Researcher: A histidine, the kind of residue Hpt domains use to relay phosphate, marks this helical site on an Hpt domain-containing protein from Methylobacterium.

The target sequence is MSTPELVNASTIDELADVIGMERLEKLIDRFIASLAEAFPGEGRAAAEVGREAHTFVSMAGMLGCDALSEACRTLEHRVKRGEDIAAPLGEARRARDATHDALVRRRGG

The starting minibinder, our first template, is MDFLEFLSSLKRSQPENALSLIFDIFEDVGEDRESGVSEEQKQRLVDYLRRVENAFGLDEEERRILARVIDRFLQ

The two are predicted to dock like this:
Amino acid sequence: MSTPELVNASTIDELADVIGMERLEKLIDRFIASLAEAFPGEGRAAAEVGREAHTFVSMAGMLGCDALSEACRTLEHRVKRGEDIAAPLGEARRARDATHDALVRRRGG
Amino acid sequence: MDFLEFLSSLKRSQPENALSLIFDIFEDVGEDRESGVSEEQKQRLVDYLRRVENAFGLDEEERRILARVIDRFLQ
Repeated sequence: MSTPELVNASTIDELADVIGMERLEKLIDRFIASLAEAFPGEGRAAAEVGREAHTFVSMAGMLGCDALSEACRTLEHRVKRGEDIAAPLGEARRARDATHDALVRRRGG
Repeated sequence: MDFLEFLSSLKRSQPENALSLIFDIFEDVGEDRESGVSEEQKQRLVDYLRRVENAFGLDEEERRILARVIDRFLQ
């Protein structure tokens, strides 16, 4: 397996073929809005972070945002094992930002 | 209860979750039923979602919920 992509073009193209470009663009816009509010600052319980990570494994995976999906999978596993989450949370936040920028550029930004 | 009302009841007062984008797809496609979406096109969407569902990291409860949505969508 090569390095997870920020936005997997094959996944996006397949989804566009199934639902159409107009619906895909709506989904991408919705997901960009979700990314802007993902994994906010301090003071959140590990269980809450883990539930958020679980959500983004799915949403990012569906849109071919493989790097973010894998980072969130790692974060979710660390939460479930009761381990320190600082490092994987940091990785998820970096992936969130990179993915957000990539999707905005793809959307025609 | 029609399909869109069924989806609304699932989504009511829920925070964003692992099925949120899938629900948005079904809602958007369901709103276009009157435009003549064929049974073949509906099955294409369902086949796609079933193929990728294991990659989405869904737990057992989420898989059961998705199965219910798919069943109602195909009715």

Modeller: Every structure and binding outcome here is computed, not measured.

Researcher: Should I expect Asn17→Glu + Ala18→Ser in the binder to change binding?

Modeller: Yes, for the worse, in the prediction. Both sit in a loop: Glu17 packs on target Thr55, which Asn only grazed, and Ser18 keeps the backbone hydrogen bond to target Ser58. However, binder Glu16 loses target Ser34 and Met59, possibly because the loop shifts.

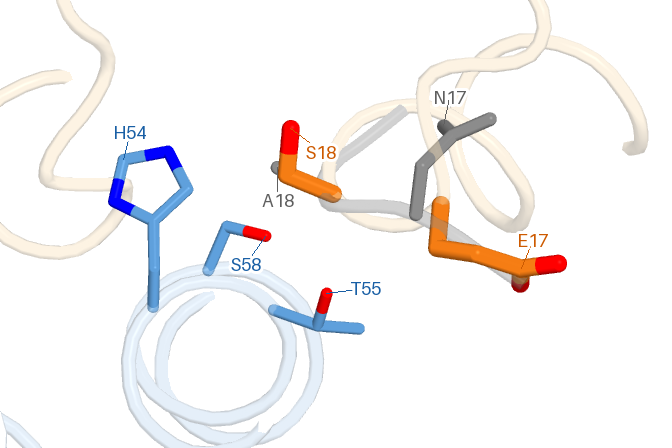
Asn17→Glu + Ala18→Ser near target His54, Thr55 and Ser58, with old side chains gray, new ones orange and target residues blue. Here and below, any dashes link polar atoms that lie close in one sampled model; some don't hold up in repeat predictions, and the text doesn't count them.

Researcher: Does Arg44→Tyr + Asp59→Phe bind better or less well than the template?

Modeller: It is predicted to bind far less well. Arg44, in helix 3, forms a salt bridge and a backbone hydrogen bond with target Asp17, while loop residue Asp59 skims target His54. Tyrosine cannot supply that charge, but the variant has no reliable pose to explain the decline.

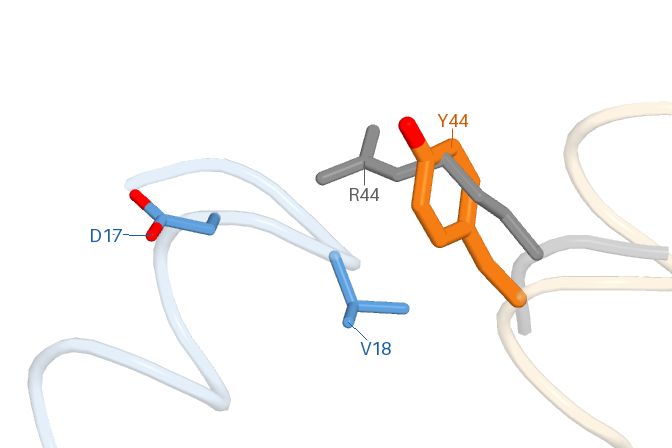
Arg44→Tyr near target Asp17 and Val18.

Researcher: Is Ala18→Ser + Tyr48→Val a poorer binder?

Modeller: Yes, as modelled. Tyr48, in helix 3, covers target Glu14, Leu15 and Val18, and the shorter valine misses Val18. Ser18 adds a hydrogen bond to target His54, apparently too little compensation, and binder Glu16 again loses contacts.

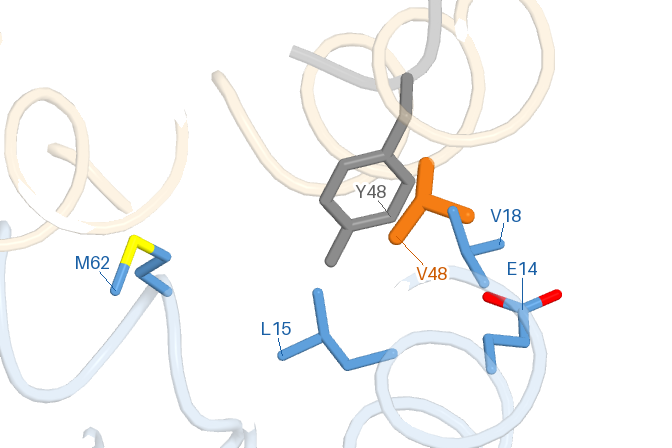
Tyr48→Val near target Glu14, Leu15 and Val18.

Researcher: With Ser20→Thr + Gly57→Glu, should we expect improvement?

Modeller: No, expect a decline. Position 20, in helix 2, stays peripheral. In the loop, where glycine makes little contact, Glu57 packs on target Val57 and pairs with target Arg73. It also approaches target Glu76, whose like charge may offset that gain.

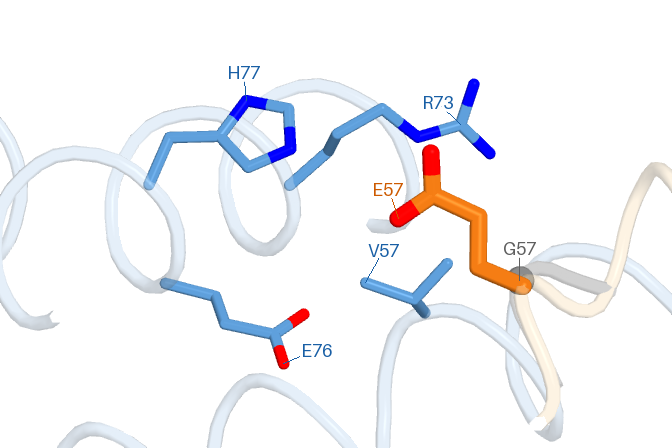
Gly57→Glu near target Val57, Arg73 and Glu76.

Researcher: What happens with Phe56→Thr + Leu58→Thr?

Modeller: Predicted binding deteriorates. The ring of Phe56 lies across target Ser58, Gly61 and Met62, whereas threonine reaches only Ser58. Position 58, in the same loop, remains marginal. The shorter reach at 56 may contribute.

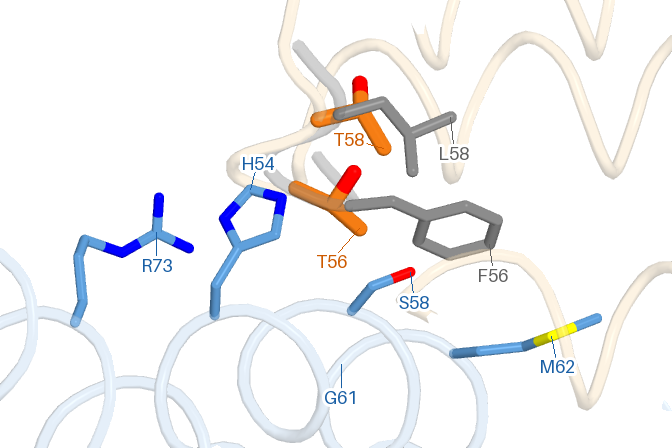
Phe56→Thr + Leu58→Thr near target Ser58, Gly61 and Met62.

Researcher: Should Tyr48→Lys + Arg51→Lys leave binding intact?

Modeller: No, it is predicted to become far worse. Lys48 takes over the salt bridge to target Glu14 from Arg51, and Lys51 finds no stable partner. The tyrosine's packing disappears, suggesting that charge alone cannot satisfy the greasy patch at target Leu15 and Val18.

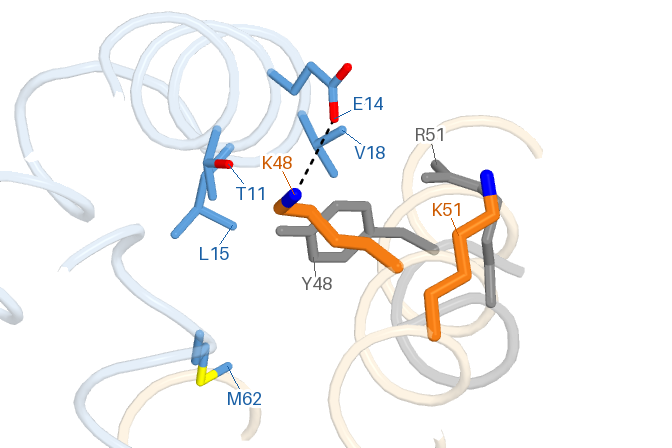
Tyr48→Lys + Arg51→Lys near target Glu14, Leu15 and Val18.

Researcher: Does Leu21→Asn + Asp24→Ala bind less well than the template?

Modeller: Yes, by prediction. Leu21, in helix 2, nestles against target Leu27, Arg30, Met59 and Leu63. Polar asparagine keeps only Leu27 and Met59, and Ala24 gives up a salt bridge to target Arg30. Either loss could matter.

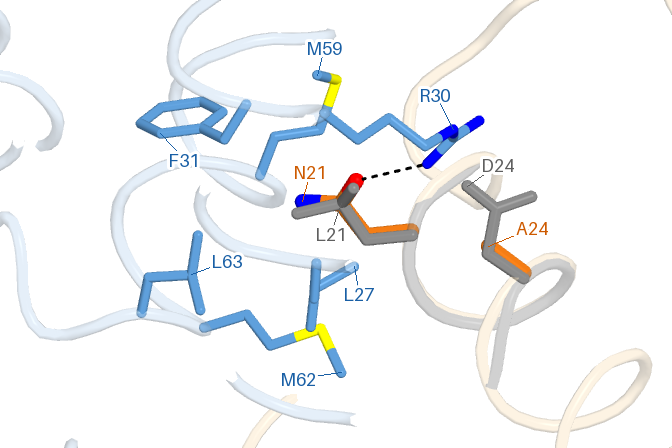
Leu21→Asn + Asp24→Ala near target Leu27, Arg30, Met59 and Leu63.

Researcher: Is Ala18→Glu + Phe56→Glu a stronger or poorer binder?

Modeller: A much poorer one, as modelled. Glu18 packs on target His54 and Thr55 but loses the backbone bond to target Ser58. Glu56 abandons target Ser58, Gly61 and Met62 and only brushes Arg73. Both loops thus seem to lose their footing.

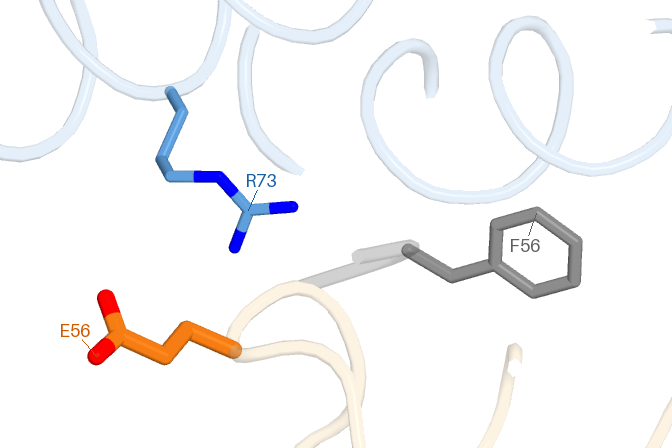
Phe56→Glu near target Arg73, with the old binder superimposed on the new pose.

Researcher: Should we expect Leu21→Phe + Gly57→Ser to improve the binder?

Modeller: No, expect a large decline. Phe21 keeps leucine's partners and adds target Phe31, while Ser57 packs on target Val57. Yet binder Glu16 loses target Ser34 and Met59, and binder Asp24 stops packing on target Arg30. Perhaps the bulky ring displaces its neighbours.

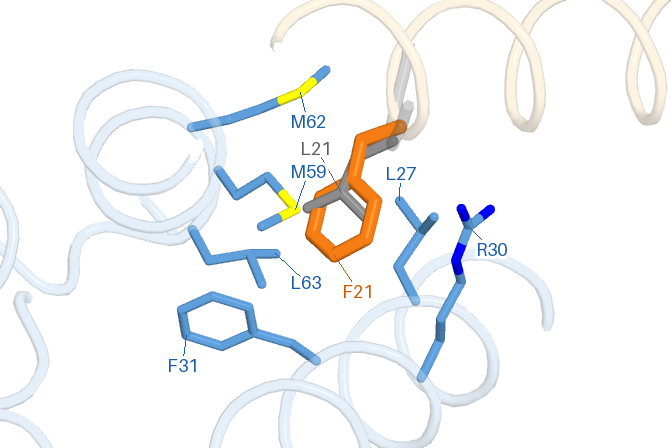
Leu21→Phe near target Leu27, Phe31, Met59 and Leu63.

Researcher: What happens with Leu21→His + Asp32→Pro?

Modeller: Binding probably deteriorates, the prediction says. His21 trades target Arg30 and Leu63 for Met62, placing a polar ring among oily side chains. Pro32 removes a salt bridge to target Arg23 and may also disturb helix 2.

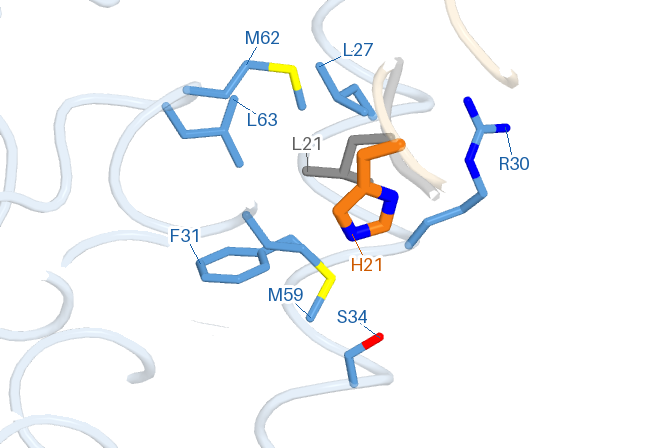
Leu21→His near target Leu27, Met59, Met62 and Leu63.

Researcher: Should I expect Val29→Phe + Leu58→Phe to change binding?

Modeller: Yes, for the better, in the prediction. In helix 2, Val29 touches only target Arg23, while phenylalanine also reaches target Ile19. Phe58 rests on target Ser58, which leucine merely grazed. Either ring may help by covering more surface. This variant becomes the template.

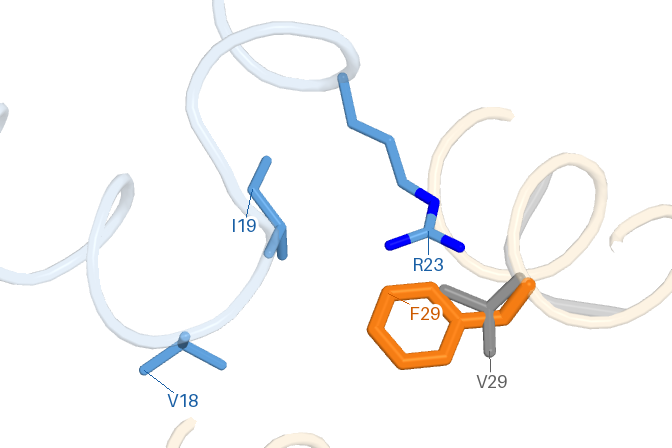
Val29→Phe near target Val18, Ile19 and Arg23.

Researcher: Does Gly57→Phe + Glu62→Tyr bind better or less well than that template?

Modeller: Far less well, by prediction. Glu62, in helix 4, packs on and hydrogen-bonds to target His54, which tyrosine hardly reaches. Phe57 gains packing on target Arg73, but losing the histidine bond or the glycine's flexibility may outweigh that.

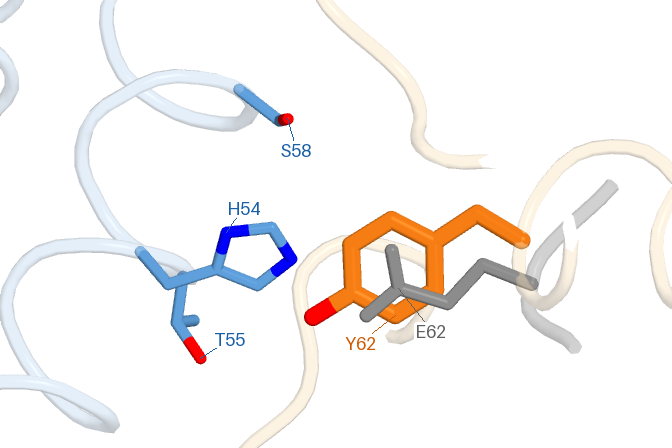
Glu62→Tyr near target His54, Thr55 and Ser58.

Researcher: Is Ile25→Val + Phe56→Trp a poorer binder?

Modeller: No, it is predicted to be about equivalent. Val25, in helix 2, still packs on target Ile19 and Leu27. Trp56 preserves phenylalanine's contacts and adds a hydrogen bond to the backbone of target Gly61, without evident net benefit. The template stays.

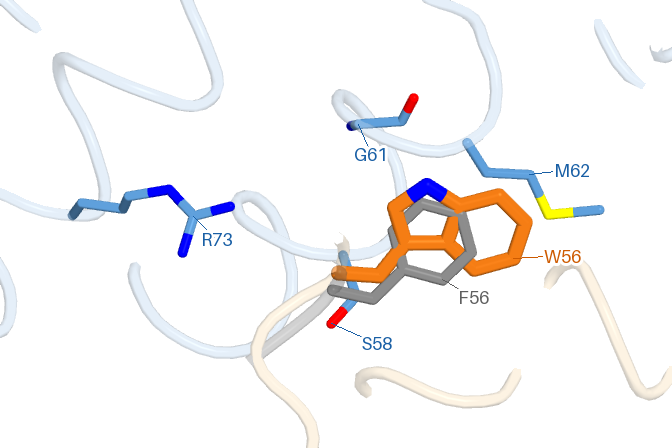
Phe56→Trp near target Ser58, Gly61 and Met62.

Researcher: With Glu53→Lys + Phe56→Lys, should we expect improvement?

Modeller: Yes, improvement is expected. Lys56 gives up packing on target Ser58 and Met62 but keeps the backbone bond to Ser58, and both touches Gly61 and bonds to its backbone. Binder Val52 now covers target Met62, binder Asp59 meets target His54, and binder Asp28 pairs with target Arg23.

Tryptophan also bonded to Gly61, so that bond alone is an unlikely explanation. Position 53, in helix 3, has no lasting contact either way, though its charge reversal could contribute. This becomes the template.

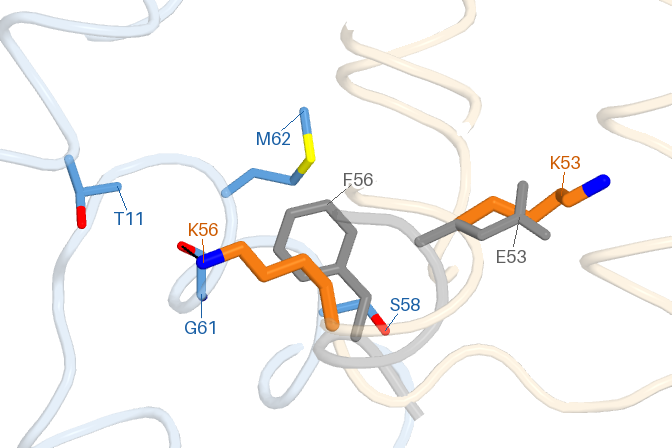
Glu53→Lys + Phe56→Lys with target Ser58, Gly61 and Met62.

Researcher: What happens with Gln14→Gly + Glu31→Arg?

Modeller: Predicted binding stays about level. Neither loop position 14 nor position 31 in helix 2 holds the target, before or after. Binder Asp28 loses its salt bridge to target Arg23, at little apparent cost. The template stays.

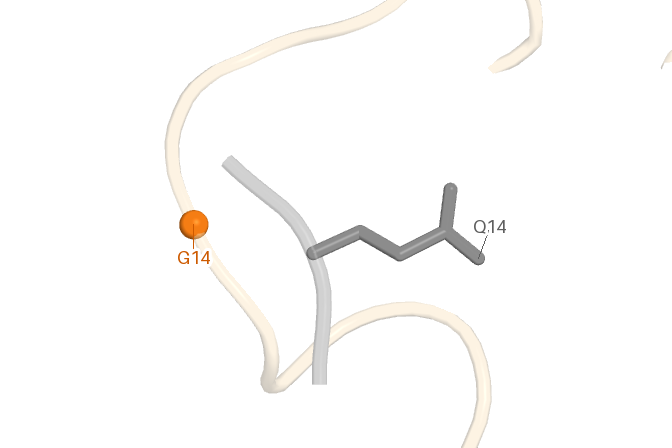
Gln14→Gly, with no target residue close enough to draw.

Researcher: Should Leu21→Met + Asp59→Asn leave binding intact?

Modeller: No, it is predicted to worsen. Met21 adds target Phe31 and Met62 to leucine's contacts, but Asn59 slips from target His54. Binder Glu16 loses target Ser34 and Met59, and binder Ile25 loses target Ile19. The extra reach may come at the expense of the surrounding fit.

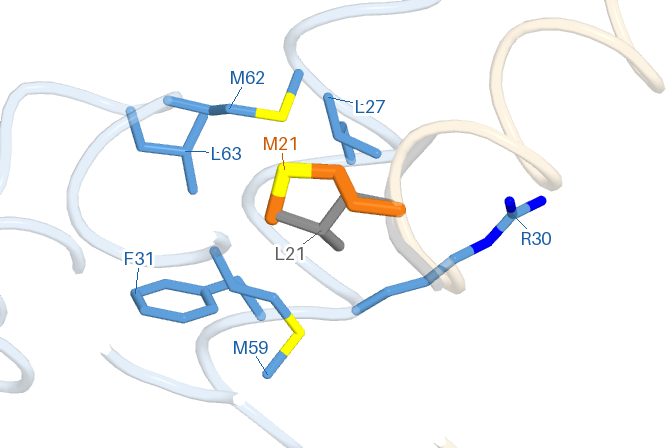
Leu21→Met near target Leu27, Phe31, Met59 and Met62.

Researcher: Does Ser20→Leu + Leu21→Met bind less well than the template?

Modeller: Yes, as modelled. Leu20 loses serine's faint contact with target Arg30 and Met59. Met21 again adds target Met62, and binder Glu16 again lets go of target Ser34 and Met59. The repetition casts suspicion on methionine, though it never appears alone.

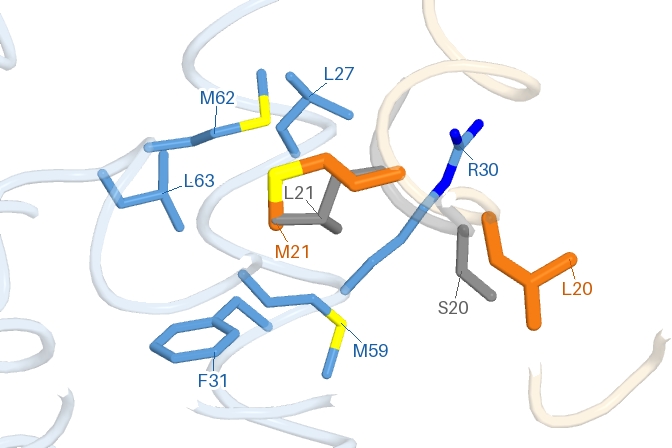
Ser20→Leu + Leu21→Met near target Leu27, Arg30, Met59 and Met62.

Researcher: Which design comes out best overall?

Modeller: The one carrying Val29→Phe + Leu58→Phe and Glu53→Lys + Phe56→Lys. It has a confidently modelled interface and is predicted to bind better than the start.

Its sequence is MDFLEFLSSLKRSQPENALSLIFDIFEDFGEDRESGVSEEQKQRLVDYLRRVKNAKGFDEEERRILARVIDRFLQ

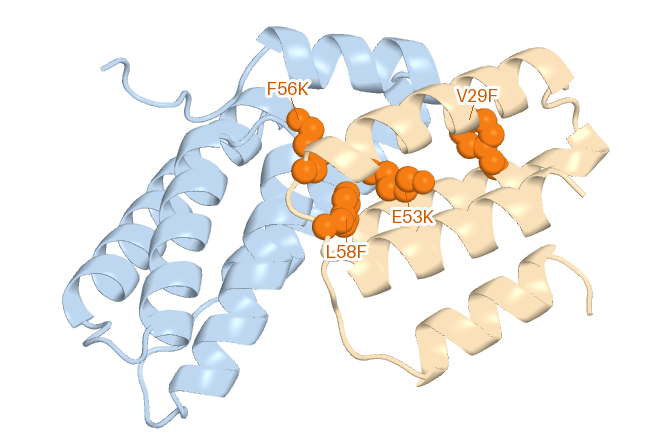
The whole final complex, with the target pale blue, the binder pale orange and side chains that differ from the start as orange spheres.

Researcher: What does this target want from a binder?

Modeller: The predictions favor a hydrophobic centre with charged edges, though paired replacements leave individual credit uncertain. In the centre, binder Leu21 fits target Leu27, Met59 and Leu63, while Ile25 or valine, alongside Phe29, covers target Ile19. Binder Tyr48 spans target Leu15 and Val18.

At the edges, they favor acidic binder residues at 16, 24, 28 and 32 facing target Arg23, Lys26 and Arg30, and binder Arg44 and Arg51 facing target Asp17 and Glu14. Binder Glu62 and Asp59 engage target His54. In the loop, they favor Phe58 and a side chain at 56 that reaches target Gly61, best of all lysine together with Lys53.

They argue against replacing Leu21, Ala18 or Gly57, shrinking or charging Tyr48, putting threonine or glutamate at 56, or trading Arg44 or Glu62 for tyrosine. They also warn against adding contacts at the expense of existing ones, especially those of binder Glu16.